Substitutions in a nanobody against a DUF3037 protein

The target is the DUF3037 domain-containing protein from Glaesserella parasuis.

Target sequence: MNEGLLYSFIRYRPYIETEEFANVGILICNPDKKELKYRLVEANNERVNHFFNKQKNFNIIRDVLNNELDYITHQSFDLKDNDEMIRFFYNYTDRKEGVIQYSSPRILVSDNSEMELDRLFSSYI

Starting nanobody, numbered sequentially along the chain: QVQLVESGGGLVQAGASLRLSCAASGSLLGSGNAAMGWYRQAPGKQRELVAAIELEDGTTNYADSVKGRFTISRDRAKNMVYLQMNSLKPEDTAVYYCNFMAFSRGKIYNSWGQGTQVTVSS

Predicted starting complex, target first:
Amino acid sequence: MNEGLLYSFIRYRPYIETEEFANVGILICNPDKKELKYRLVEANNERVNHFFNKQKNFNIIRDVLNNELDYITHQSFDLKDNDEMIRFFYNYTDRKEGVIQYSSPRILVSDNSEMELDRLFSSYI
Amino acid sequence: QVQLVESGGGLVQAGASLRLSCAASGSLLGSGNAAMGWYRQAPGKQRELVAAIELEDGTTNYADSVKGRFTISRDRAKNMVYLQMNSLKPEDTAVYYCNFMAFSRGKIYNSWGQGTQVTVSS
């Protein structure tokens, strides 16, 4: 009996020197259902382009990221318990993939991950 | 390990208010990625979420049936979580349980209080 969710911001950080980043999406995990869901900004996003001076590489990076996230969120997770799904989520969000980084997982108590994904995206992306 | 002690339940008339308190103690209170909340269980029904608060940043969530009537809050210094219940209705009658939940890398921690009875008469 667990209404606990975990979420992480998806961050685009193209310049290591300035440590500047933009939140470009949300990844959310429901350990009870062994589900992942995500949402990314659209291609040619004005905020990303404005913030990073028309960085055209973002569209290529976004497309690659979208394919990866689509694959992993449509996987059937054959995991034995919630602890394994939680471990997977922490390991996945601990990865560094060039200019893409994830924020540390945060707890969210809710029975509706789709609603929470939309809320987080609208509020912070 | 977190121990939870509820108080503040009782018998009231419809339309009245009650304030539930939950005192938390234990070694996991500093975990960071944690939430506390209130669940309730009426006879013959499943335990349902009423309200929760994330301990790091204070984000709250409420069941639709209590929005606008109930308020969850916390006293960070005293490790207390409160549920202010206004405009009580007979359908709010239930045992109310305090919950502590925390995620760590690879595990979930869940602790429950003993429950406190709330009865709302018409």

All structures and changes in binding described here are computed predictions, not measurements.

The first step, N33V/G106Y, makes the nanobody far less likely to bind, by the model. In CDR1, its Asn33 hydrogen-bonds to target Tyr90 and the backbone of Pro105 and Ile107, which a valine side chain cannot do. In CDR3, Gly106 grazes target Asp83, Ile86 and Arg87, where tyrosine may not fit. The variant cannot be placed reliably, and either substitution could be responsible. Neither is kept.

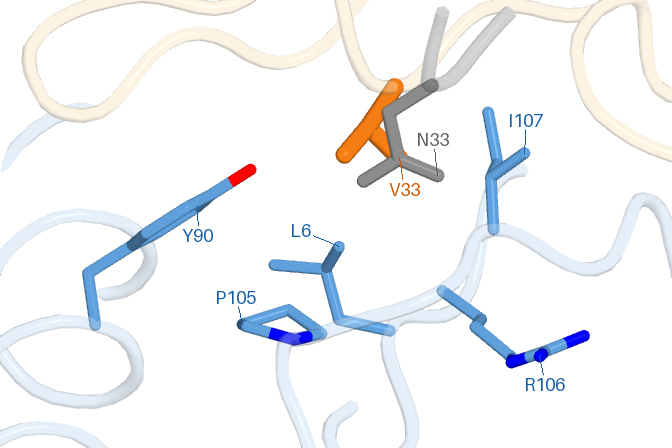
N33V, with the old side chain in gray, the new one in orange, and target residues including Tyr90, Pro105 and Ile107 in blue. These views use one predicted model apiece and draw its polar contacts as dashes; only those that persist from model to model count as bonds in the text.

With N33D/F103D, predicted binding becomes much less likely, so the starting design stands. Binder Phe103, in CDR3, nestles in a largely nonpolar target patch that includes Leu5, Leu6, Pro31, Ile86 and Ile107. Burying a charge there is probably costly, while aspartate at 33 lacks asparagine's hydrogen-bond donor. No dependable structure emerges to check either idea.

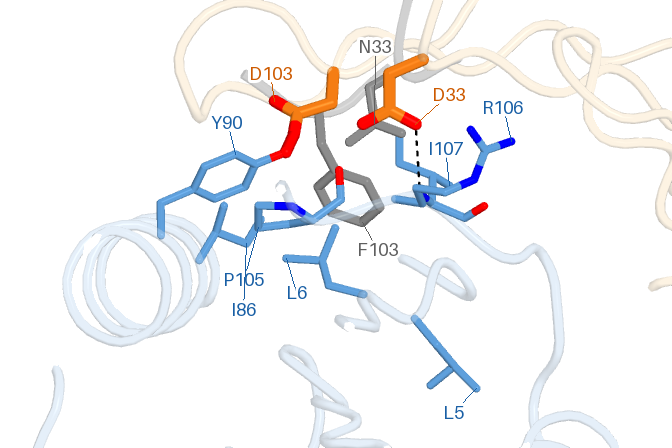
N33D/F103D among target residues including Leu6, Ile86, Tyr90 and Ile107.

T59D/I108Y is more likely to bind, according to the model, and becomes the best design so far. In CDR3, Tyr108 retains isoleucine's contact with target Ile86 and its backbone hydrogen bond to Asp83. The longer side chain also reaches target Asn2, lying against it and hydrogen-bonding to it. Binder position 59, in CDR2, has no consistent contact before or after, so the tyrosine is the more plausible cause, though it is not tested alone.

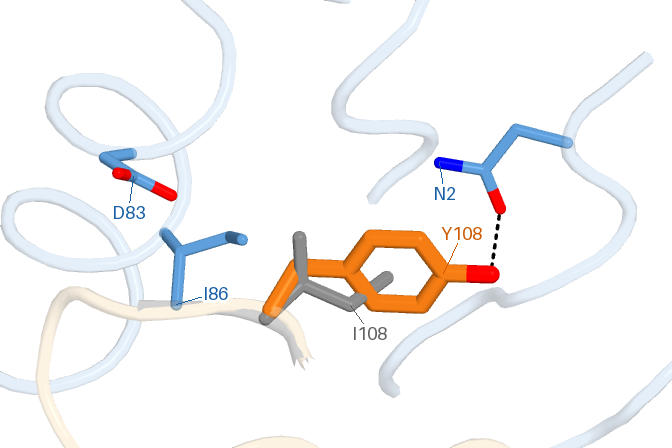
I108Y beside target Asn2, Asp83 and Ile86.

D57Y leaves the modelled likelihood of binding about the same and is not adopted. Binder Asp57, in CDR2, forms a salt bridge with target Arg106. Tyrosine rests against that arginine instead, while binder Glu54 loses touch with target Ile107. Aromatic rings pair well with arginine, which may offset the losses.

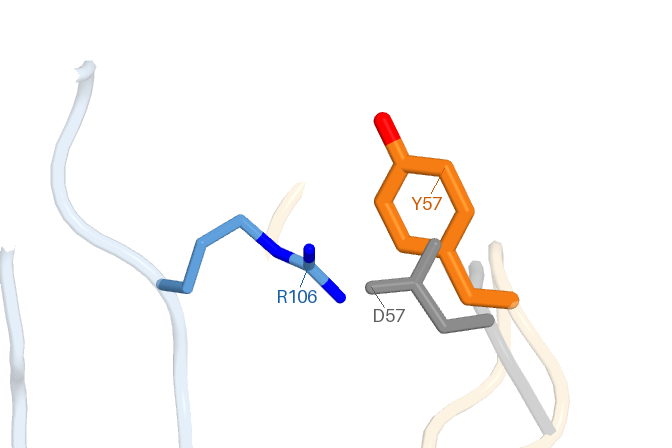
D57Y next to target Arg106.

The model rates A34L/K107Y less likely to bind, and it is dropped. Binder position 34, in CDR1, only brushes target Ile107 with either side chain, as does binder position 107, in CDR3, with target Asp83 and Ile86. Elsewhere, binder Phe103 parts from target Leu5, so the substitutions may disturb a useful neighbor while adding nothing themselves.

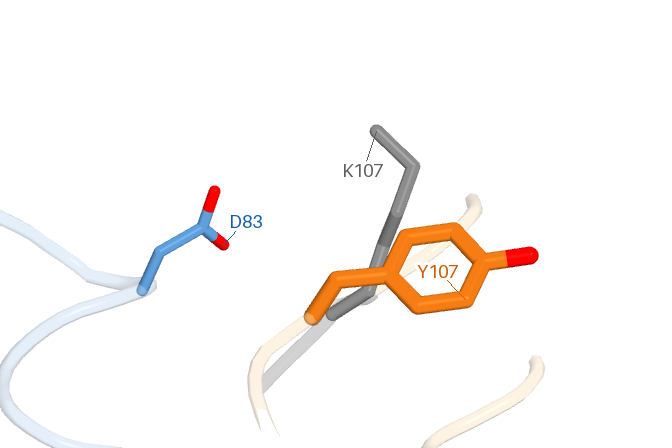
K107Y near target Asp83.

Y108R raises the predicted likelihood of binding and joins T59D in the best design so far. Arginine gives up the tyrosine's contacts with target Asn2, Asp83 and Ile86 for a salt bridge with Asp32, and binder Glu54 now meets target Leu108. This substitution comes alone, so the gain belongs to it, probably because its long, positive side chain reaches an opposite charge.

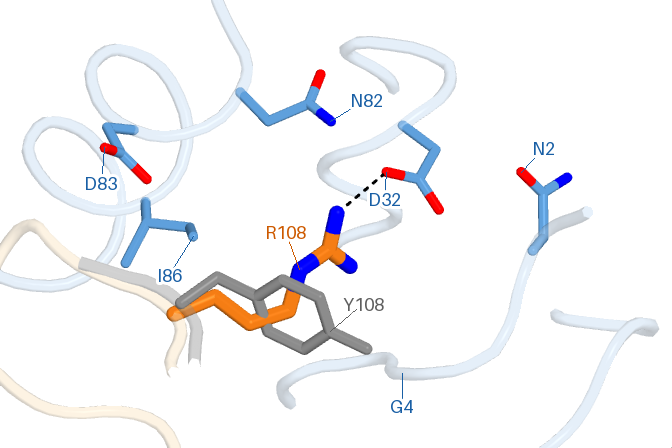
Y108R with target residues including Asn2, Asp32, Asp83 and Ile86.

Next, E54W/R105W gives a nanobody that the model finds less likely to bind. In CDR3, Arg105 lies against target Tyr90, hydrogen-bonds to Asn91 and forms a salt bridge with Asp94; tryptophan touches Tyr90 and Asn91 but makes neither polar link. In CDR2, Trp54 contacts target Arg106 and bonds to the backbone of Ile107, while binder Asn61 loses its bond to the backbone of target Val109. The lost polar links may outweigh the gains, which include a salt bridge from binder Asp59 to target Arg106. The pair is discarded.

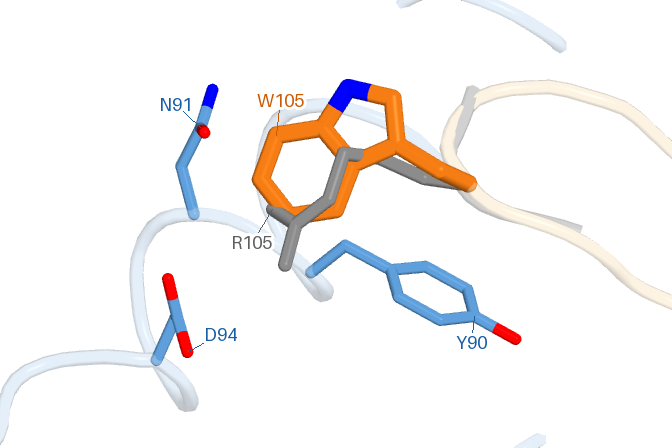
R105W beside target Tyr90, Asn91 and Asp94.

After A35I, binding is far less likely in the model, so alanine stays. Binder Ala35, in CDR1, skims target Ile107 and Val109, whereas isoleucine presses against the strand from Ile107 to Val109. However, binder Leu49 and Ala52 both lose their hold on Val109, and binder Tyr39 moves from target Glu3 to Asn2. The larger side chain seems to act as a wedge, gaining contact at its neighbors' expense.

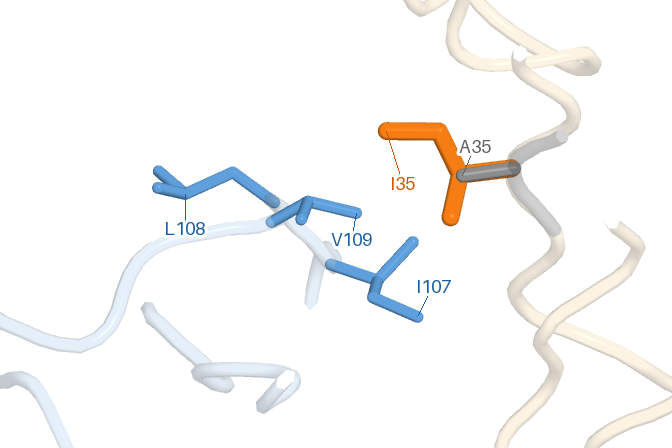
A35I along target Ile107, Leu108 and Val109.

A35P/R105I sharply lowers the computed chance of binding and is set aside. There is no trustworthy pose to inspect. Proline removes a backbone hydrogen-bond donor and may distort the nanobody around position 35, while isoleucine at 105 cannot form the salt bridge with target Asp94.

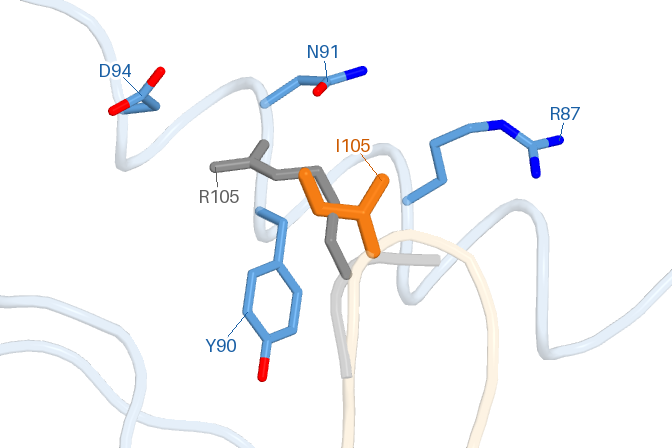
R105I with target Arg87, Tyr90, Asn91 and Asp94.

With G106A/R108L, the nanobody is more likely to bind, by the model, and both substitutions are carried forward with T59D. Binder Ala106 settles against target Arg87 and hydrogen-bonds to it through its own backbone. Leu108 forfeits the salt bridge with target Asp32 and only grazes Asn2, Asp83 and Ile86, while binder Glu54 and Met101 lose some packing. The new contacts point to alanine, which may also stiffen the loop, but this step cannot separate the two effects.

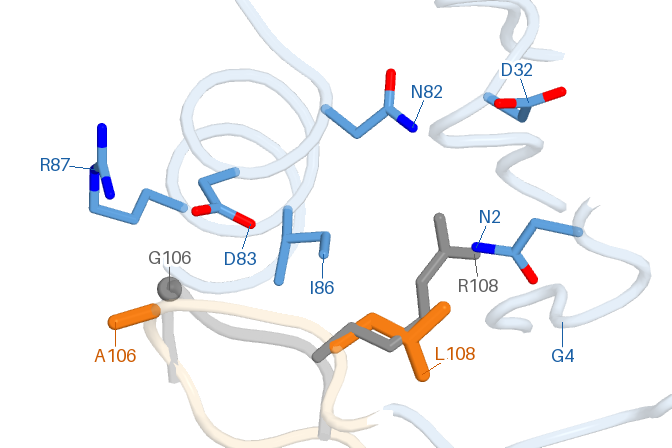
G106A/R108L among target residues including Asp32, Asp83, Ile86 and Arg87.

A34K/L108Y is predicted to be less likely to bind than this new best design so far, and is not retained. Binder Tyr108 recovers its hydrogen bonds with target Asn2 and Asp83, and Lys34, like alanine, hardly meets target Ile107. The contacts do not explain the decline. Lysine may suit position 34 poorly, but neither substitution is isolated.

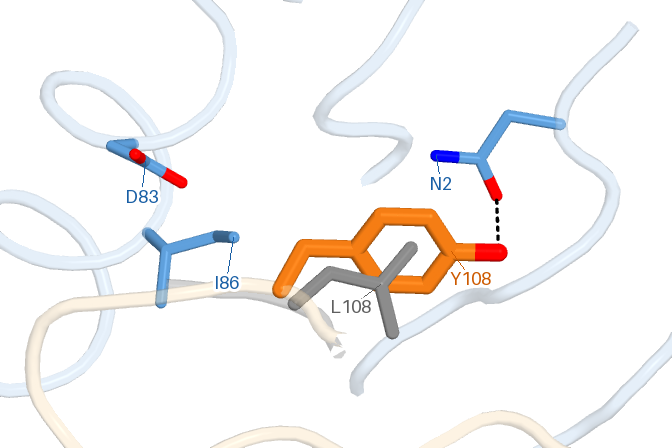
L108Y near target Asn2, Asp83 and Ile86.

The model judges A35Y/R105S much less likely to bind, and it too is dropped. Binder Tyr35 lies against target Ile107, while Ser105 has no lasting contact to replace arginine's with Tyr90 and Asp94. The nanobody shifts on the target, and its Asn33 loses the hydrogen bonds to Tyr90 and Pro105. Crowding at 35 would fit the A35I result, though losing the arginine may matter as well.

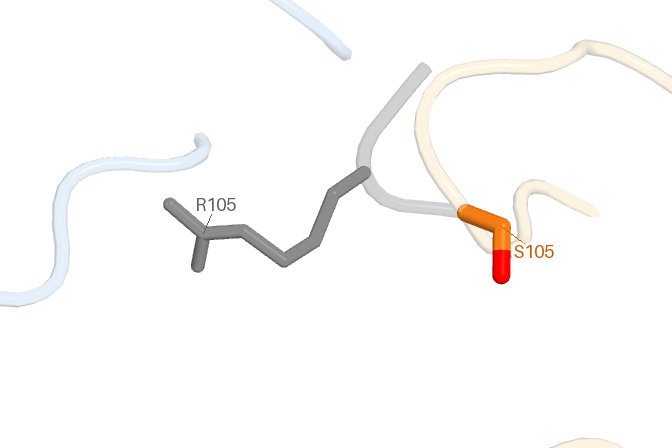
R105S, with the old binder laid onto the new pose and no target residue close enough to draw.

E54D/M101Q reduces the modelled likelihood of binding, leaving the best design so far unchanged. The shorter Asp54 keeps the salt bridge that binder Glu54 now makes with target Arg106, but no longer reaches Ile107. In CDR3, Gln101 trades methionine's contact with target Glu3 for a hydrogen bond to the backbone of Gly4. The cost may lie farther away: binder Asn33 loses its bond to target Tyr90, and binder Arg105 lets go of Tyr90 and Asp94.

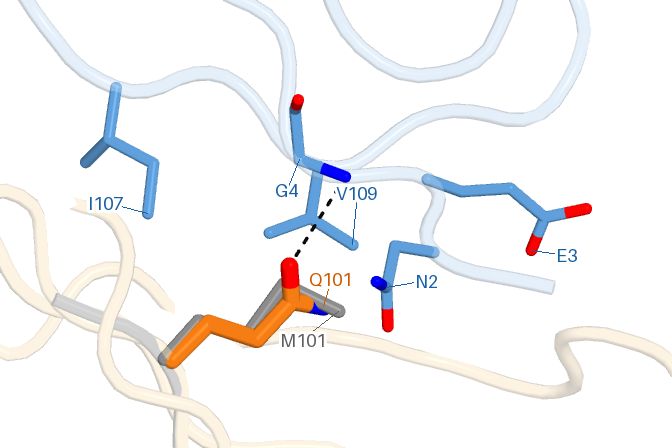
M101Q with target Asn2, Glu3, Gly4, Ile107 and Val109.

For A34L/N61D, the prediction is that binding is far less likely, and neither is kept. Binder Asn61, in CDR2, hydrogen-bonds to the backbone of target Val109. Aspartate cannot donate such a bond and may be repelled by target Glu116 nearby. This is tentative, since the variant has no reliable placement and Leu34 also appears in an earlier unfavorable pair.

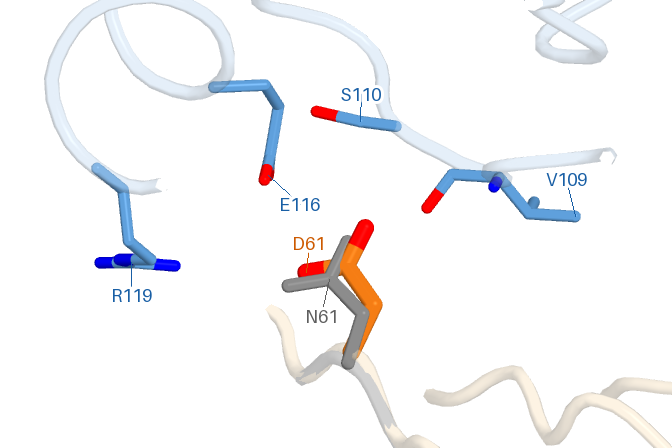
N61D, with the variant laid onto the earlier design's pose, near target Val109, Ser110, Glu116 and Arg119.

N33S/S104G makes binding much less likely, by the model, and is rejected. Binder Ser33 keeps the hydrogen bond to the backbone of target Ile107 but lacks asparagine's bonds to Tyr90 and Pro105. In CDR3, position 104 only skims target Ile86 and Tyr90 either way, yet Ala106 loses its backbone bond to target Arg87. Serine is probably too short, and glycine may loosen the loop.

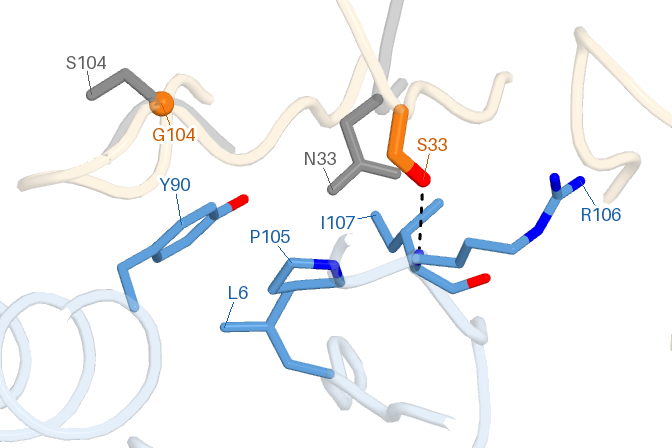
N33S/S104G with target Leu6, Tyr90, Pro105, Arg106 and Ile107.

The best design overall is T59D/G106A/I108L relative to the start. By the model, it is far more likely to bind than the starting nanobody, and its interface is predicted with confidence.

Final sequence: QVQLVESGGGLVQAGASLRLSCAASGSLLGSGNAAMGWYRQAPGKQRELVAAIELEDGDTNYADSVKGRFTISRDRAKNMVYLQMNSLKPEDTAVYYCNFMAFSRAKLYNSWGQGTQVTVSS

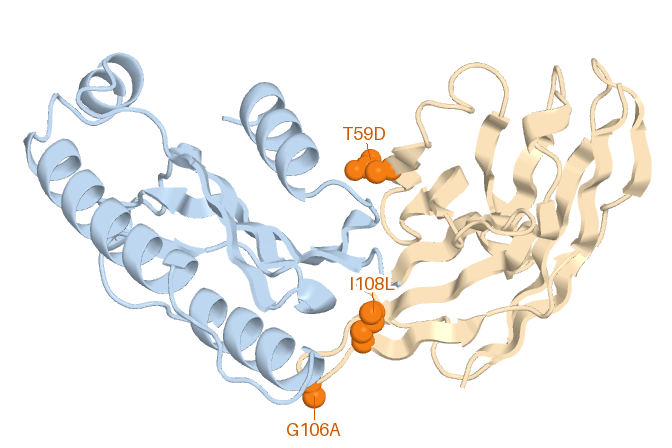
The whole final complex, with the target in pale blue, the binder in pale orange and the side chains that differ from the start as orange spheres.

The predictions favor a binder that grips the target's Arg106 to Val109 strand and the helical surface from Ile86 to Asp94. Along the strand, they favor asparagine at binder positions 33 and 61 for hydrogen bonds to the target backbone, Leu49 and Ala52 against target Val109, and Glu54 beside target Arg106, where binder position 57 accepts aspartate or tyrosine. In CDR3, they favor phenylalanine at 103 for the nonpolar patch, arginine at 105 for target Tyr90 and Asp94, and alanine at 106 against target Arg87, together with leucine at the more tolerant position 108.

The clearest thing to avoid is bulk at binder position 35. On evidence from paired substitutions only, the predictions also disfavor enlarging Ala34 or replacing Asn33, Glu54, Asn61, Phe103 or Arg105. Judge each added contact by what it displaces elsewhere in the interface.